# Tuning an antibody Fv against an RNA-binding S4 protein

A surface that mixes acidic and basic side chains with small nonpolar patches poses an awkward chemical problem. A binder has to cover the patches while leaving the nearby charges either solvated or suitably paired. The site studied here, on an RNA-binding S4 protein from Alphaproteobacteria, spread such a mixture over helix, strands and loops.

Target sequence: MSAESLRIDKWLWFSRFSKTRTAAQELCEAGHVSVNGEKVLKVSREIRIGDELDILRGSVRFHVRVTGLSDKRLGAPAARELYEHLTAPENLKPPRERAFELRPSGSGRPTKKDRRALNRLKGKF

Starting Fv: VH: EVTLKESGPALVKPTQTLTLTCTFSGFSLALPVVRLGWIRQPPGKALEWLANIFWNGLKRYNPSLKNRLTISKDTSKNQVVLTMTNMDPVDTATYYCARQQFSSFGVWGQGTMVTVSS VL: DIQMTQSPSSLSASVGDRVTITCLASEDISTYLAWYQQKPGKAPKLLIYAASVQQSGVPSRFSGSGSGTDYTLTISSLQPEDFATYYCQQSLITPWTFGGGTKVEIK

In silico complex, binder last:
């Protein structure tokens, strides 16, 4: 029961952390995916239920635990069964001059538009 | 058909430890991805999540009840057990077990009322 | 922790009315939102998960919508059996938190 595993690139694609398998491979090759604190360098790295993943997609950091494996890409609600969030997704603050929308000093509240952009990064397809 | 039933004492004195058992049928905790949780509801008040347990023994607890809760499973008996230490009258509530689905609670037991009073 | 604020806390409506209940999350919950119905003396029943997906066996008059922090449960034509209290619940991160409830009374 505990021995079942799946390649990280397939899992990222099936769970909708990426739009395609190629995009999942690019995330791994860019050093944006860690398994149990260890950066993934091979897209063929296998994962198991219970593994903790750190995923940086765009500017959003996800910290999740694998709770399921799949043999196919799932629809969005079903894909949520494959993992649980260990922390809320975090939009990493861009450098001031590269922010999506510049804000005056002291006004740091995100706009409704910023929240919608974060939602799209988290797994929109 | 999936069913869940809570059992345990109806009355507990302050400072005592509460032990609740959820007995279920129609599925097995030995199967992958199966999750059970405990939720309580004080009379006339909102629901509060307490804990859950996975088929692989992974556990999560509501941090507001830190150090008071322990959840365990007995797969051979189709049971999940919750213990809660140092009971107080504010803990008077109906206690539910539920099967978790899509990070939500899709199947609930009927609940068991626990009164904490001296 | 993510706080869930429901409104209204109660309402009265007639059979056939369109009823709308809202739920506001204290931070973006990305459609990780469920709705439950609870009748007096009974356990909650899941109606909607993932903000908008109907649970099996739930009448089509119940629908959910929303994104980000703002979510809505709609009952398109209220029926006598819809007298109950309704709760939202964020399902993004532990502790999974519930709204305070909306009691729907049939006139």
């Amino acid at each position: 029961m505990s021995a079942e595993s799946l390649r990280i690139d397939k899992w990222l694609w099936f769970s909708r952390f990426s739009k395609t398998r190629t995009a999942a491979q690019e995330l791994c090759e860019a050093g944006h995916v860690s398994v149990n604190g260890e950066k993934v360098l091979k897209v063929s790295r296998e994962i198991r239920i219970g593994d903790e993943l750190d995923i940086l997609r765009g500017s959003v950091r996800f910290h999740v635990r694998v709770t399921g494996l799949s043999d196919k890409r799932l629809g969005a609600p079903a894909a949520r069964e494959l993992y649980e969030h260990l922390t809320a997704p975090e939009n990493l603050k861009p450098p001031r001059e590269r922010a999506f929308e510049l804000r005056p000093s002291g006004s740091g509240r995100p706009t409704k538009k910023d929240r919608r952009a974060l939602n799209r990064l988290k797994g929109k397809f | 058909e999936v069913t869940l039933k809570e059992s345990g004492p109806a009355l507990v004195k302050p400072t005592q430890t509460l032990t609740l058992t959820c007995t279920f049928s129609g599925f097995s905790l030995a199967l992958p991805v199966v999750r059970l949780g405990w939720i309580r509801q004080p009379p006339g008040k909102a629901l509060e999540w307490l804990a859950n347990i996975f088929w692989n023994g992974l556990k999560r607890y509501n941090p507001s009840l830190k150090n008071r809760l322990t959840i365990s499973k007995d797969t051979s008996k189709n049971q999940v057990v919750l213990t809660m230490t140092n009971m107080d009258p504010v803990d008077t509530a109906t206690y539910y077990c539920a099967r978790q689905q899509f990070s939500s609670f899709g199947v609930w037991g009927q609940g068991t009322m626990v009164t904490v009073s001296s | 922790d993510i706080q869930m604020t429901q409104s209204p806390s109660s309402l009265s409506a007639s059979v056939g009315d369109r009823v709308t209940i809202t739920c506001l999350a204290s931070e973006d919950i990305s459609t990780y939102l469920a709705w439950y119905q609870q009748k007096p003396g009974k356990a909650p029943k899941l109606l909607i998960y993932a903000a908008s997906v109907q649970q099996s066996g739930v009448p089509s008059r119940f629908s959910g919508s929303g994104s980000g922090t703002d979510y809505t449960l709609t009952i398109s034509s209220l029926q006598p059996e819809d007298f109950a209290t309704y709760y939202c619940q964020q399902s993004l991160i532990t502790p999974w938190t519930f709204g305070g409830g909306t009691k729907v009374e049939i006139k």

All structures and binding effects were model predictions, and experiments might show something different. In each round, a script mutated the best design so far, called the incumbent, and the variant was compared with it. Binder residues carry the label VH or VL and are numbered sequentially along each chain, without an antibody numbering scheme. Residues with no chain label belong to the target.

## Round 1

The combination of VH V33I, VL T31G and VL I93L was predicted to be deleterious, so the starting design stayed.

In CDR-L1, VL T31 had hydrogen-bonded to target R80 through both backbone and side chain, whereas glycine made no lasting contact. The CDR-L3 leucine still lay against H85 and T87 but exchanged L86 for A88, and VH position 33 in CDR-H1 remained peripheral. The Fv also moved, breaking hydrogen bonds from VH R35 to the E81 backbone and from VL Y32 to Y83. Losing the threonine was a plausible cause, though it was not isolated.

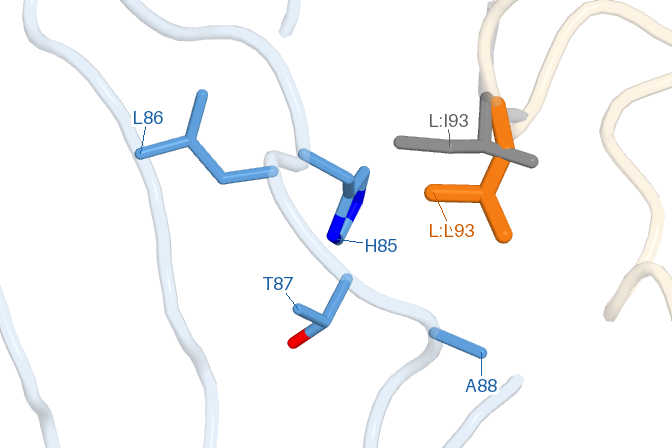
VL I93L beside target H85, L86, T87 and A88, with the old binder laid onto the new pose, the old side chain in gray, the new in orange and the target in blue. The close-ups each come from a single predicted structure, whose polar contacts are dashed; a bond that most other predictions lack is treated as absent in the text.

## Round 2

With VH S103N, predicted affinity increased, and the variant became the incumbent.

This CDR-H3 serine had only grazed target E81, and asparagine grazed both R80 and E81. Elsewhere, VH R35 lost its salt bridge to E81. A longer, neutral amide may suit the edge of a charged patch, but the contacts did not explain the gain.

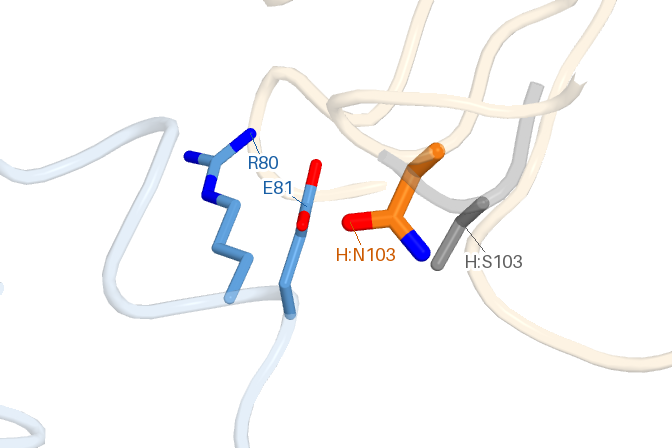
VH S103N near target R80 and E81.

## Round 3

Together, VH N56D, VH R60L and VL Y49F made predicted binding much weaker, and they were dropped.

The variant could not be placed reliably on the target. In the incumbent's CDR-H2, VH N56 had brushed I49, and VH R60 had formed a salt bridge with E84 while lying close to R65. The framework residue VL Y49 had rested on P77. Placing a carboxylate near nonpolar I49 and depriving E84 of a polar partner might both have been costly.

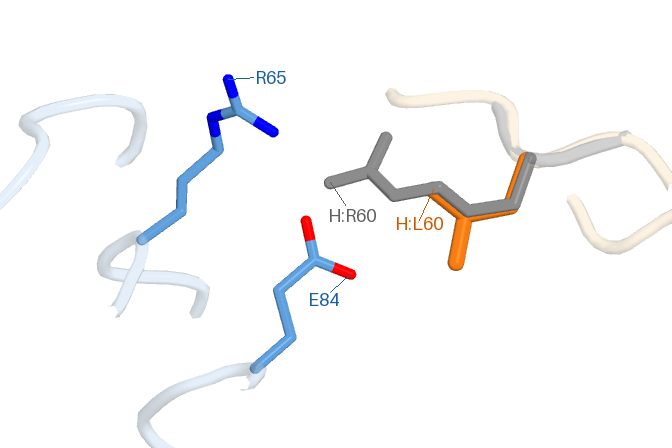
VH R60L near target R65 and E84, with the variant laid onto the earlier pose.

## Round 4

The combination of VH N56S, VL S30Y and VL I93L was predicted to be beneficial, and all three were carried forward.

In CDR-L1, tyrosine kept the backbone hydrogen bond to R80 and added packing against P89, whose ring is a natural partner for an aromatic face. In CDR-H2, serine settled against I49, which asparagine had only skimmed, and nearby VH L58 gained contact with T67. VL L93 covered H85, T87 and A88, as isoleucine had in the incumbent. The new packing probably helped, although no single mutation could be credited. VL I93L had now appeared in both a losing and a winning set.

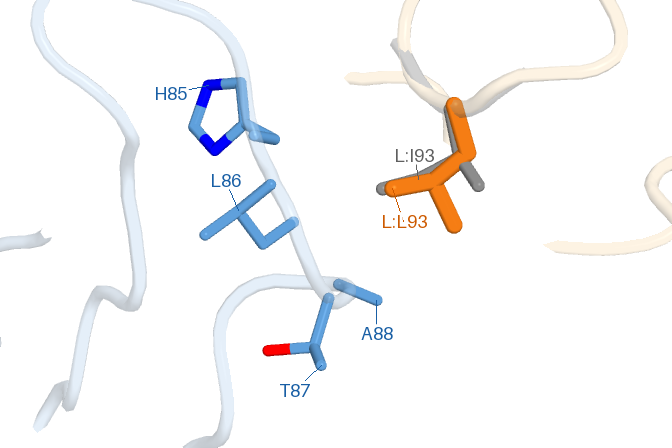
VL I93L beside target H85, L86, T87 and A88.

## Round 5

A variant carrying VH F54W, VH Q101K and VH F102L was far inferior by the score and was set aside.

Each position kept its partners. The CDR-H2 tryptophan lay on T67, while in CDR-H3 the lysine stayed at the fringe of E81 and the leucine met P77, A78 and E81. The binding orientation changed, however, and VL Y30 gained a hydrogen bond to the P89 backbone. Altered side-chain shapes may have spoiled the fit, but the contacts gave no clear reason for so large a loss.

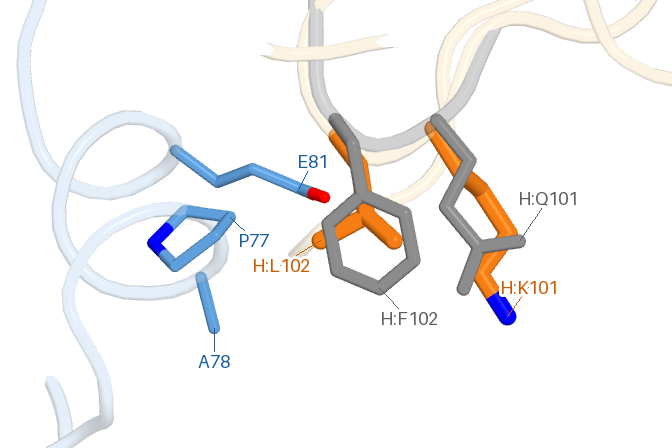
VH F102L and VH Q101K near target P77, A78 and E81, with the old binder laid onto the new pose.

## Round 6

Tested alone, VH F102L decreased predicted affinity, so phenylalanine stayed.

Leucine preserved the backbone hydrogen bond to E81 and the packing against A78 and E81, but no longer covered P77. A broad aromatic ring seemed to span this helical patch better than a branched aliphatic group. The loss was smaller than in round 5, suggesting that the other mutations there had added to the harm.

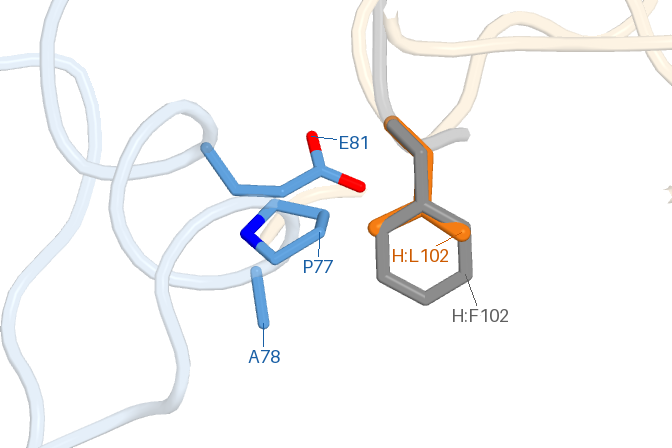
VH F102L against target P77, A78 and E81.

## Round 7

For VL T31D, the predicted effect was negative, and the incumbent was retained.

An aspartate in CDR-L1 might have been expected to pair with target R80. Instead, it made only glancing contact, threonine's hydrogen bonds disappeared, and the Fv shifted. Read alongside round 1, this suggested that hydrogen-bond geometry mattered more here than opposite charge.

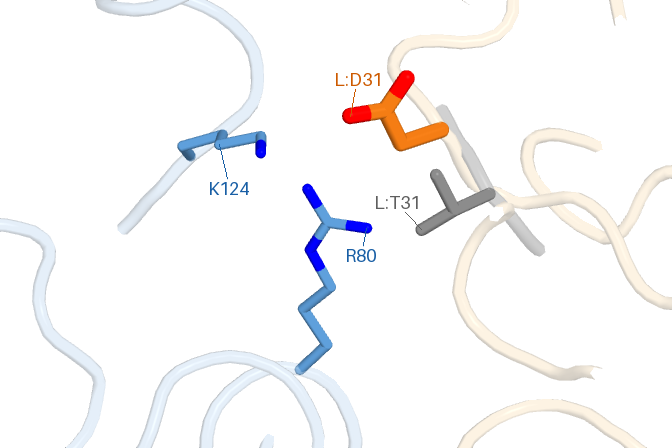
VL T31D with target R80 and K124.

## Round 8

Introducing VH F54R, VH S56M and VH L58S into CDR-H2 was predicted to be strongly deleterious, and none was kept.

Arginine maintained phenylalanine's packing on T67 and added a hydrogen bond to its backbone. However, methionine lost the contact that VH S56 had made with I49, and the new serine lost the hold of VH L58 on I49 and T67. The added polar bond apparently could not make up for uncovering this patch, though the individual costs remained unknown.

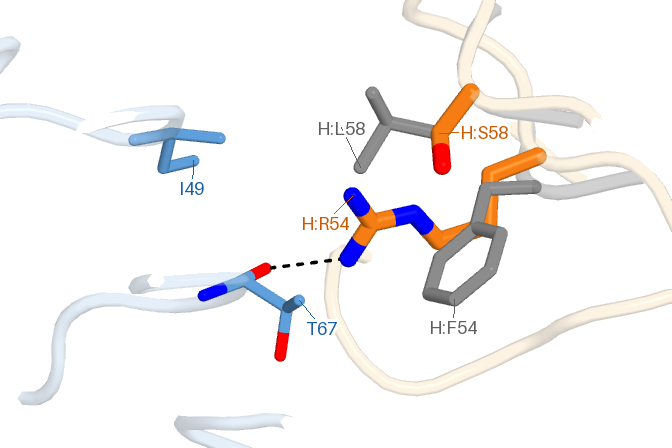
VH F54R and VH L58S near target I49 and T67, with the old binder laid onto the new pose.

## Round 9

With VH F54N, VH L58G and VL L92H, predicted affinity decreased sharply, leaving the incumbent in place.

No dependable model of the complex emerged. Previously, VH F54 had rested on T67, VH L58 on I49 and T67, and VL L92 of CDR-L3 on H85 and P89. All three mutations replaced hydrophobic side chains, so support was probably lost on both chains at once.

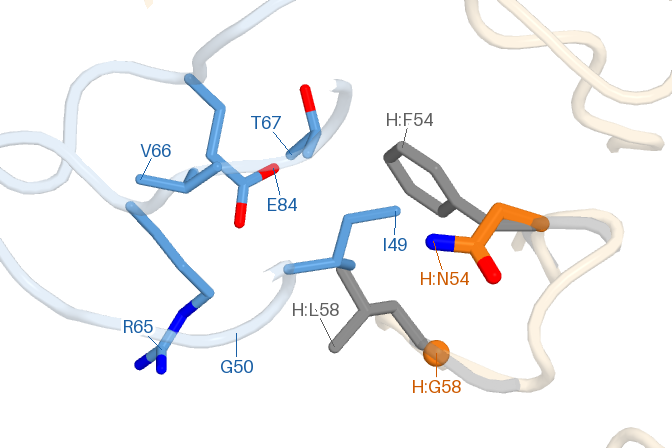
VH L58G and VH F54N near target I49, R65, T67 and E84, with the variant laid onto the earlier pose.

## Round 10

The single mutation VH F102G made predicted binding much weaker and was rejected.

Glycine still formed the backbone hydrogen bond to E81, which needs no side chain, but the packing against P77, A78 and E81 vanished. The Fv repositioned, and VH L58 came away from T67. The decline from phenylalanine through leucine to glycine pointed to a need for ample nonpolar surface here.

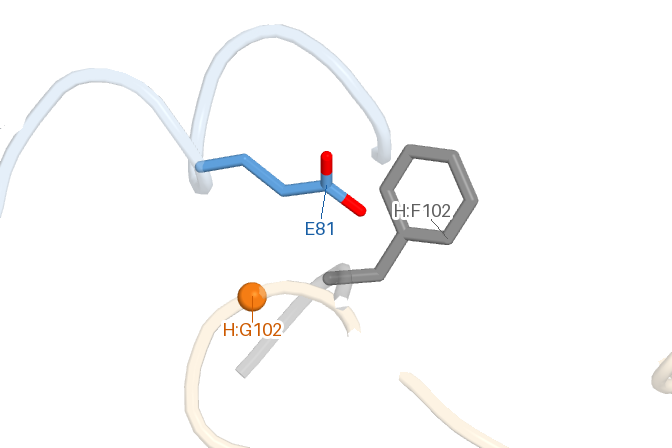
VH F102G beside target E81, with the old binder laid onto the new pose.

## Round 11

VL Y32I had a strongly negative predicted effect, so tyrosine was kept.

This CDR-L1 tyrosine had lain against R80 and H85 and hydrogen-bonded to H85. With isoleucine, the placement of the Fv became uncertain. Isoleucine has neither a flat ring to set against arginine and histidine nor a hydroxyl, and either absence could have mattered.

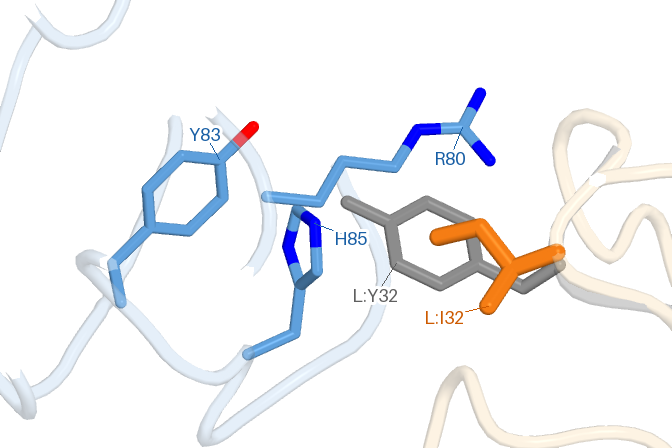
VL Y32I near target R80, Y83 and H85, with the variant laid onto the earlier pose.

## Round 12

VH R60N made predicted binding stronger and joined the incumbent.

The CDR-H2 arginine had packed against E84 and formed a salt bridge with it, but at the price of holding a positive charge near target R65. Asparagine engaged E84 through a neutral hydrogen bond. The likely benefit was relief from repulsion while a polar partner was preserved. Leucine, tried in the losing set of round 3, had also removed the charge but could not offer that bond.

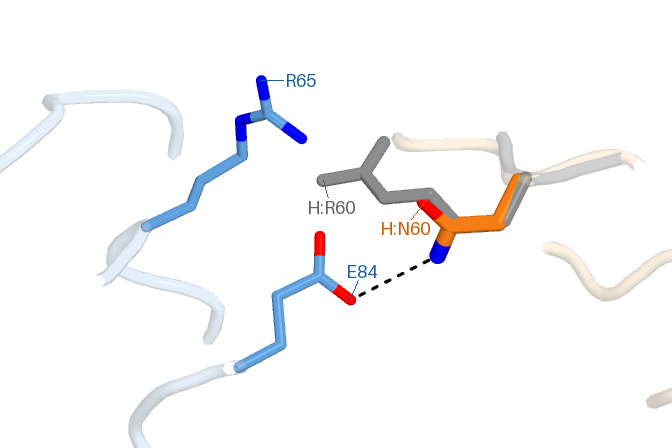
VH R60N beside target R65 and E84.

## Round 13

Combining VH R35Q, VH W55R and VL L93F gave a variant that was far inferior by the score, and it was discarded.

Its binding mode was unresolved. In the incumbent, VH R35 of CDR-H1 had lain against E81 and hydrogen-bonded to its backbone, VL L93 had covered H85, T87 and A88, and VH W55 of CDR-H2 had lacked a stable target contact. Glutamine may have been too short or phenylalanine too bulky, and an indirect effect of replacing the tryptophan could not be excluded.

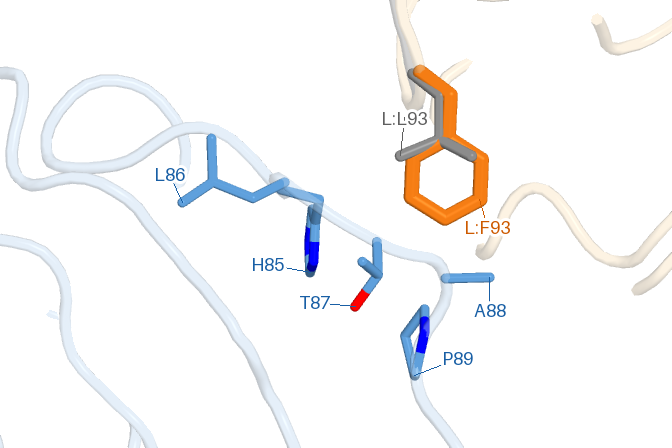
VL L93F near target H85, T87, A88 and P89, with the variant laid onto the earlier pose.

## Round 14

After VH L58M, VH F102P and VL Y30E, predicted affinity decreased greatly, and the incumbent stood.

The new contacts could not be assigned with confidence. VH L58 had spanned I49, R65 and T67, VH F102 had covered P77 and A78, and VL Y30 had leaned on P89. Aromatic rings were thus removed from both target prolines. Proline also restricts the backbone and lacks an amide hydrogen, so it may have disrupted the CDR-H3 hydrogen bond to E81.

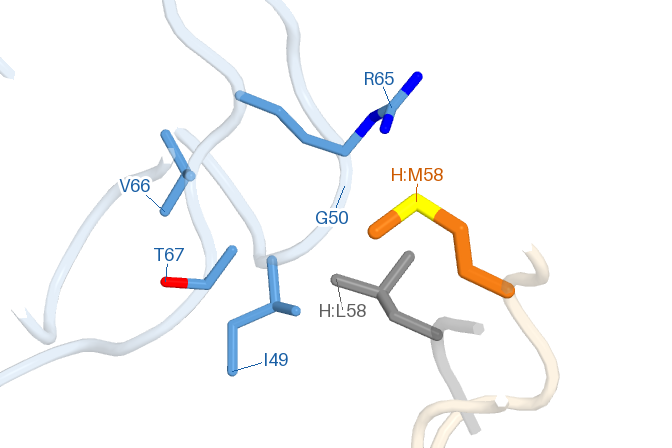
VH L58M near target I49, G50, R65, V66 and T67.

## Round 15

On its own, VL L92Y was predicted to be highly deleterious and was not adopted.

The CDR-L3 leucine had fitted against H85 and P89, whereas the tyrosine variant yielded no trustworthy pose. Although tyrosine had been accommodated beside P89 at VL position 30, this position may have lacked room for a long, rigid ring.

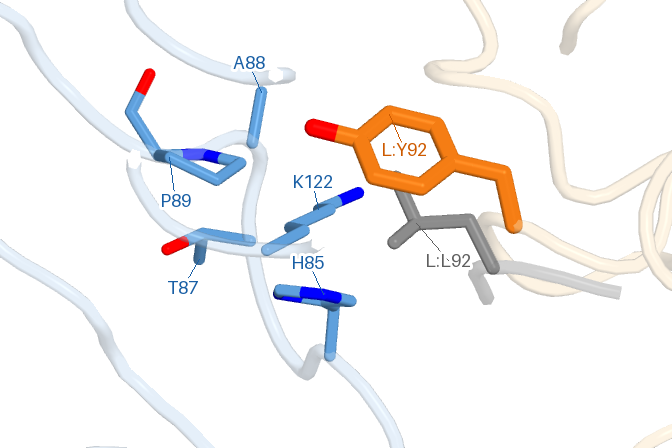
VL L92Y with target H85, T87, A88, P89 and K122.

## Round 16

With VL L93Y, predicted binding was much weaker, so leucine remained.

Tyrosine touched the same residues as leucine: H85, T87 and A88. Across the interface, VH R35 regained its salt bridge with E81, while VH S56 lost its packing on I49. The larger ring may have strained the overall fit, in keeping with the phenylalanine of round 13, but the local contacts did not account for the size of the loss.

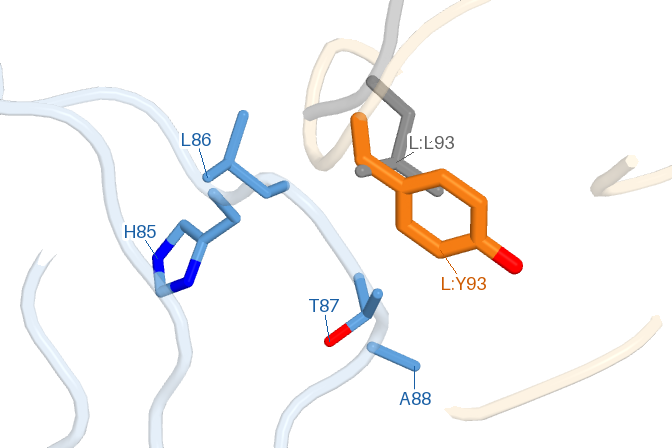
VL L93Y beside target H85, L86, T87 and A88.

## Round 17

The combination of VH W55T, VH L58H and VH F102W was predicted to be roughly neutral, and the incumbent was kept.

Neither residue at VH position 55 engaged the target steadily. Histidine kept contact with R65 and hydrogen-bonded to E84, but gave up I49 and T67. Tryptophan retained A78 and the backbone bond to E81, and packed against E81 in place of P77. Meanwhile, VH F54 gained contact with E84, and VH S56 left I49. Gains and losses may have cancelled, or each change may have been mild.

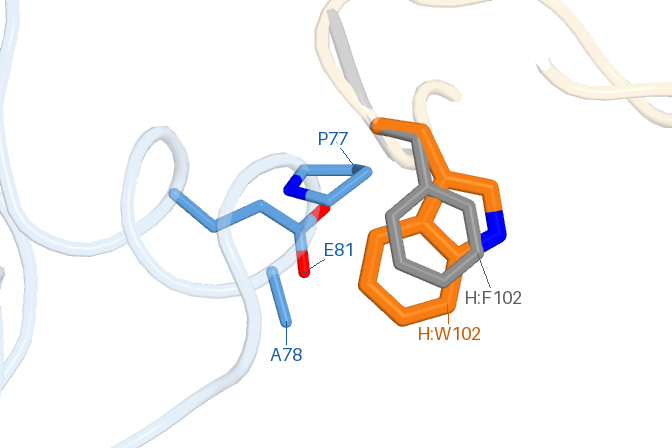
VH F102W against target P77, A78 and E81.

## The resulting design

The best design was the incumbent from round 12, which carried VH N56S, VH R60N, VH S103N, VL S30Y and VL I93L. Its predicted binding was far stronger than that of the starting Fv, and its interface was modelled with confidence.

Final Fv: VH: EVTLKESGPALVKPTQTLTLTCTFSGFSLALPVVRLGWIRQPPGKALEWLANIFWSGLKNYNPSLKNRLTISKDTSKNQVVLTMTNMDPVDTATYYCARQQFNSFGVWGQGTMVTVSS VL: DIQMTQSPSSLSASVGDRVTITCLASEDIYTYLAWYQQKPGKAPKLLIYAASVQQSGVPSRFSGSGSGTDYTLTISSLQPEDFATYYCQQSLLTPWTFGGGTKVEIK

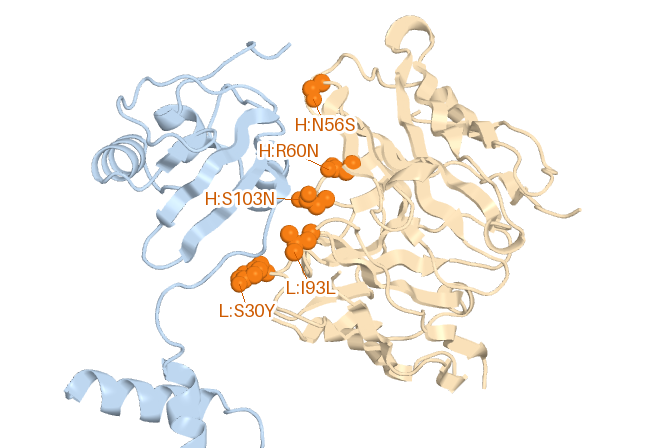
The whole final complex, with the target in pale blue, the binder in pale orange and the side chains that differ from the start as orange spheres.

## What this target wants from a binder

Along the helical stretch from P77 to E81, the predictions favored a large aromatic side chain at VH position 102, supported by VL Y49 and VL A50 on P77 and by VH R35 on E81. Target R80 and H85 were best served by neutral hydrogen-bonding residues, namely the small VL T31 and the aromatic VL Y32. From H85 to P89, the preferred design used leucines at VL positions 92 and 93, with VL Y30 resting on P89.

In CDR-H2, the predictions favored a neutral amide at VH position 60, facing the opposite charges of E84 and R65. Hydrophobic VH F54 and VH L58 and a small VH S56 covered the I49 and T67 patch, although the evidence for these came only from combined mutations.

The changes to avoid, by these predictions, were shrinking VH F102, replacing VL Y32 with an aliphatic residue, putting bulky rings at VL positions 92 or 93, and stripping the hydrophobic cover from CDR-H2. Charge matching alone was a poor guide: at both VL position 31 and VH position 60, a neutral hydrogen-bonding side chain was predicted to bind better than the charged alternative.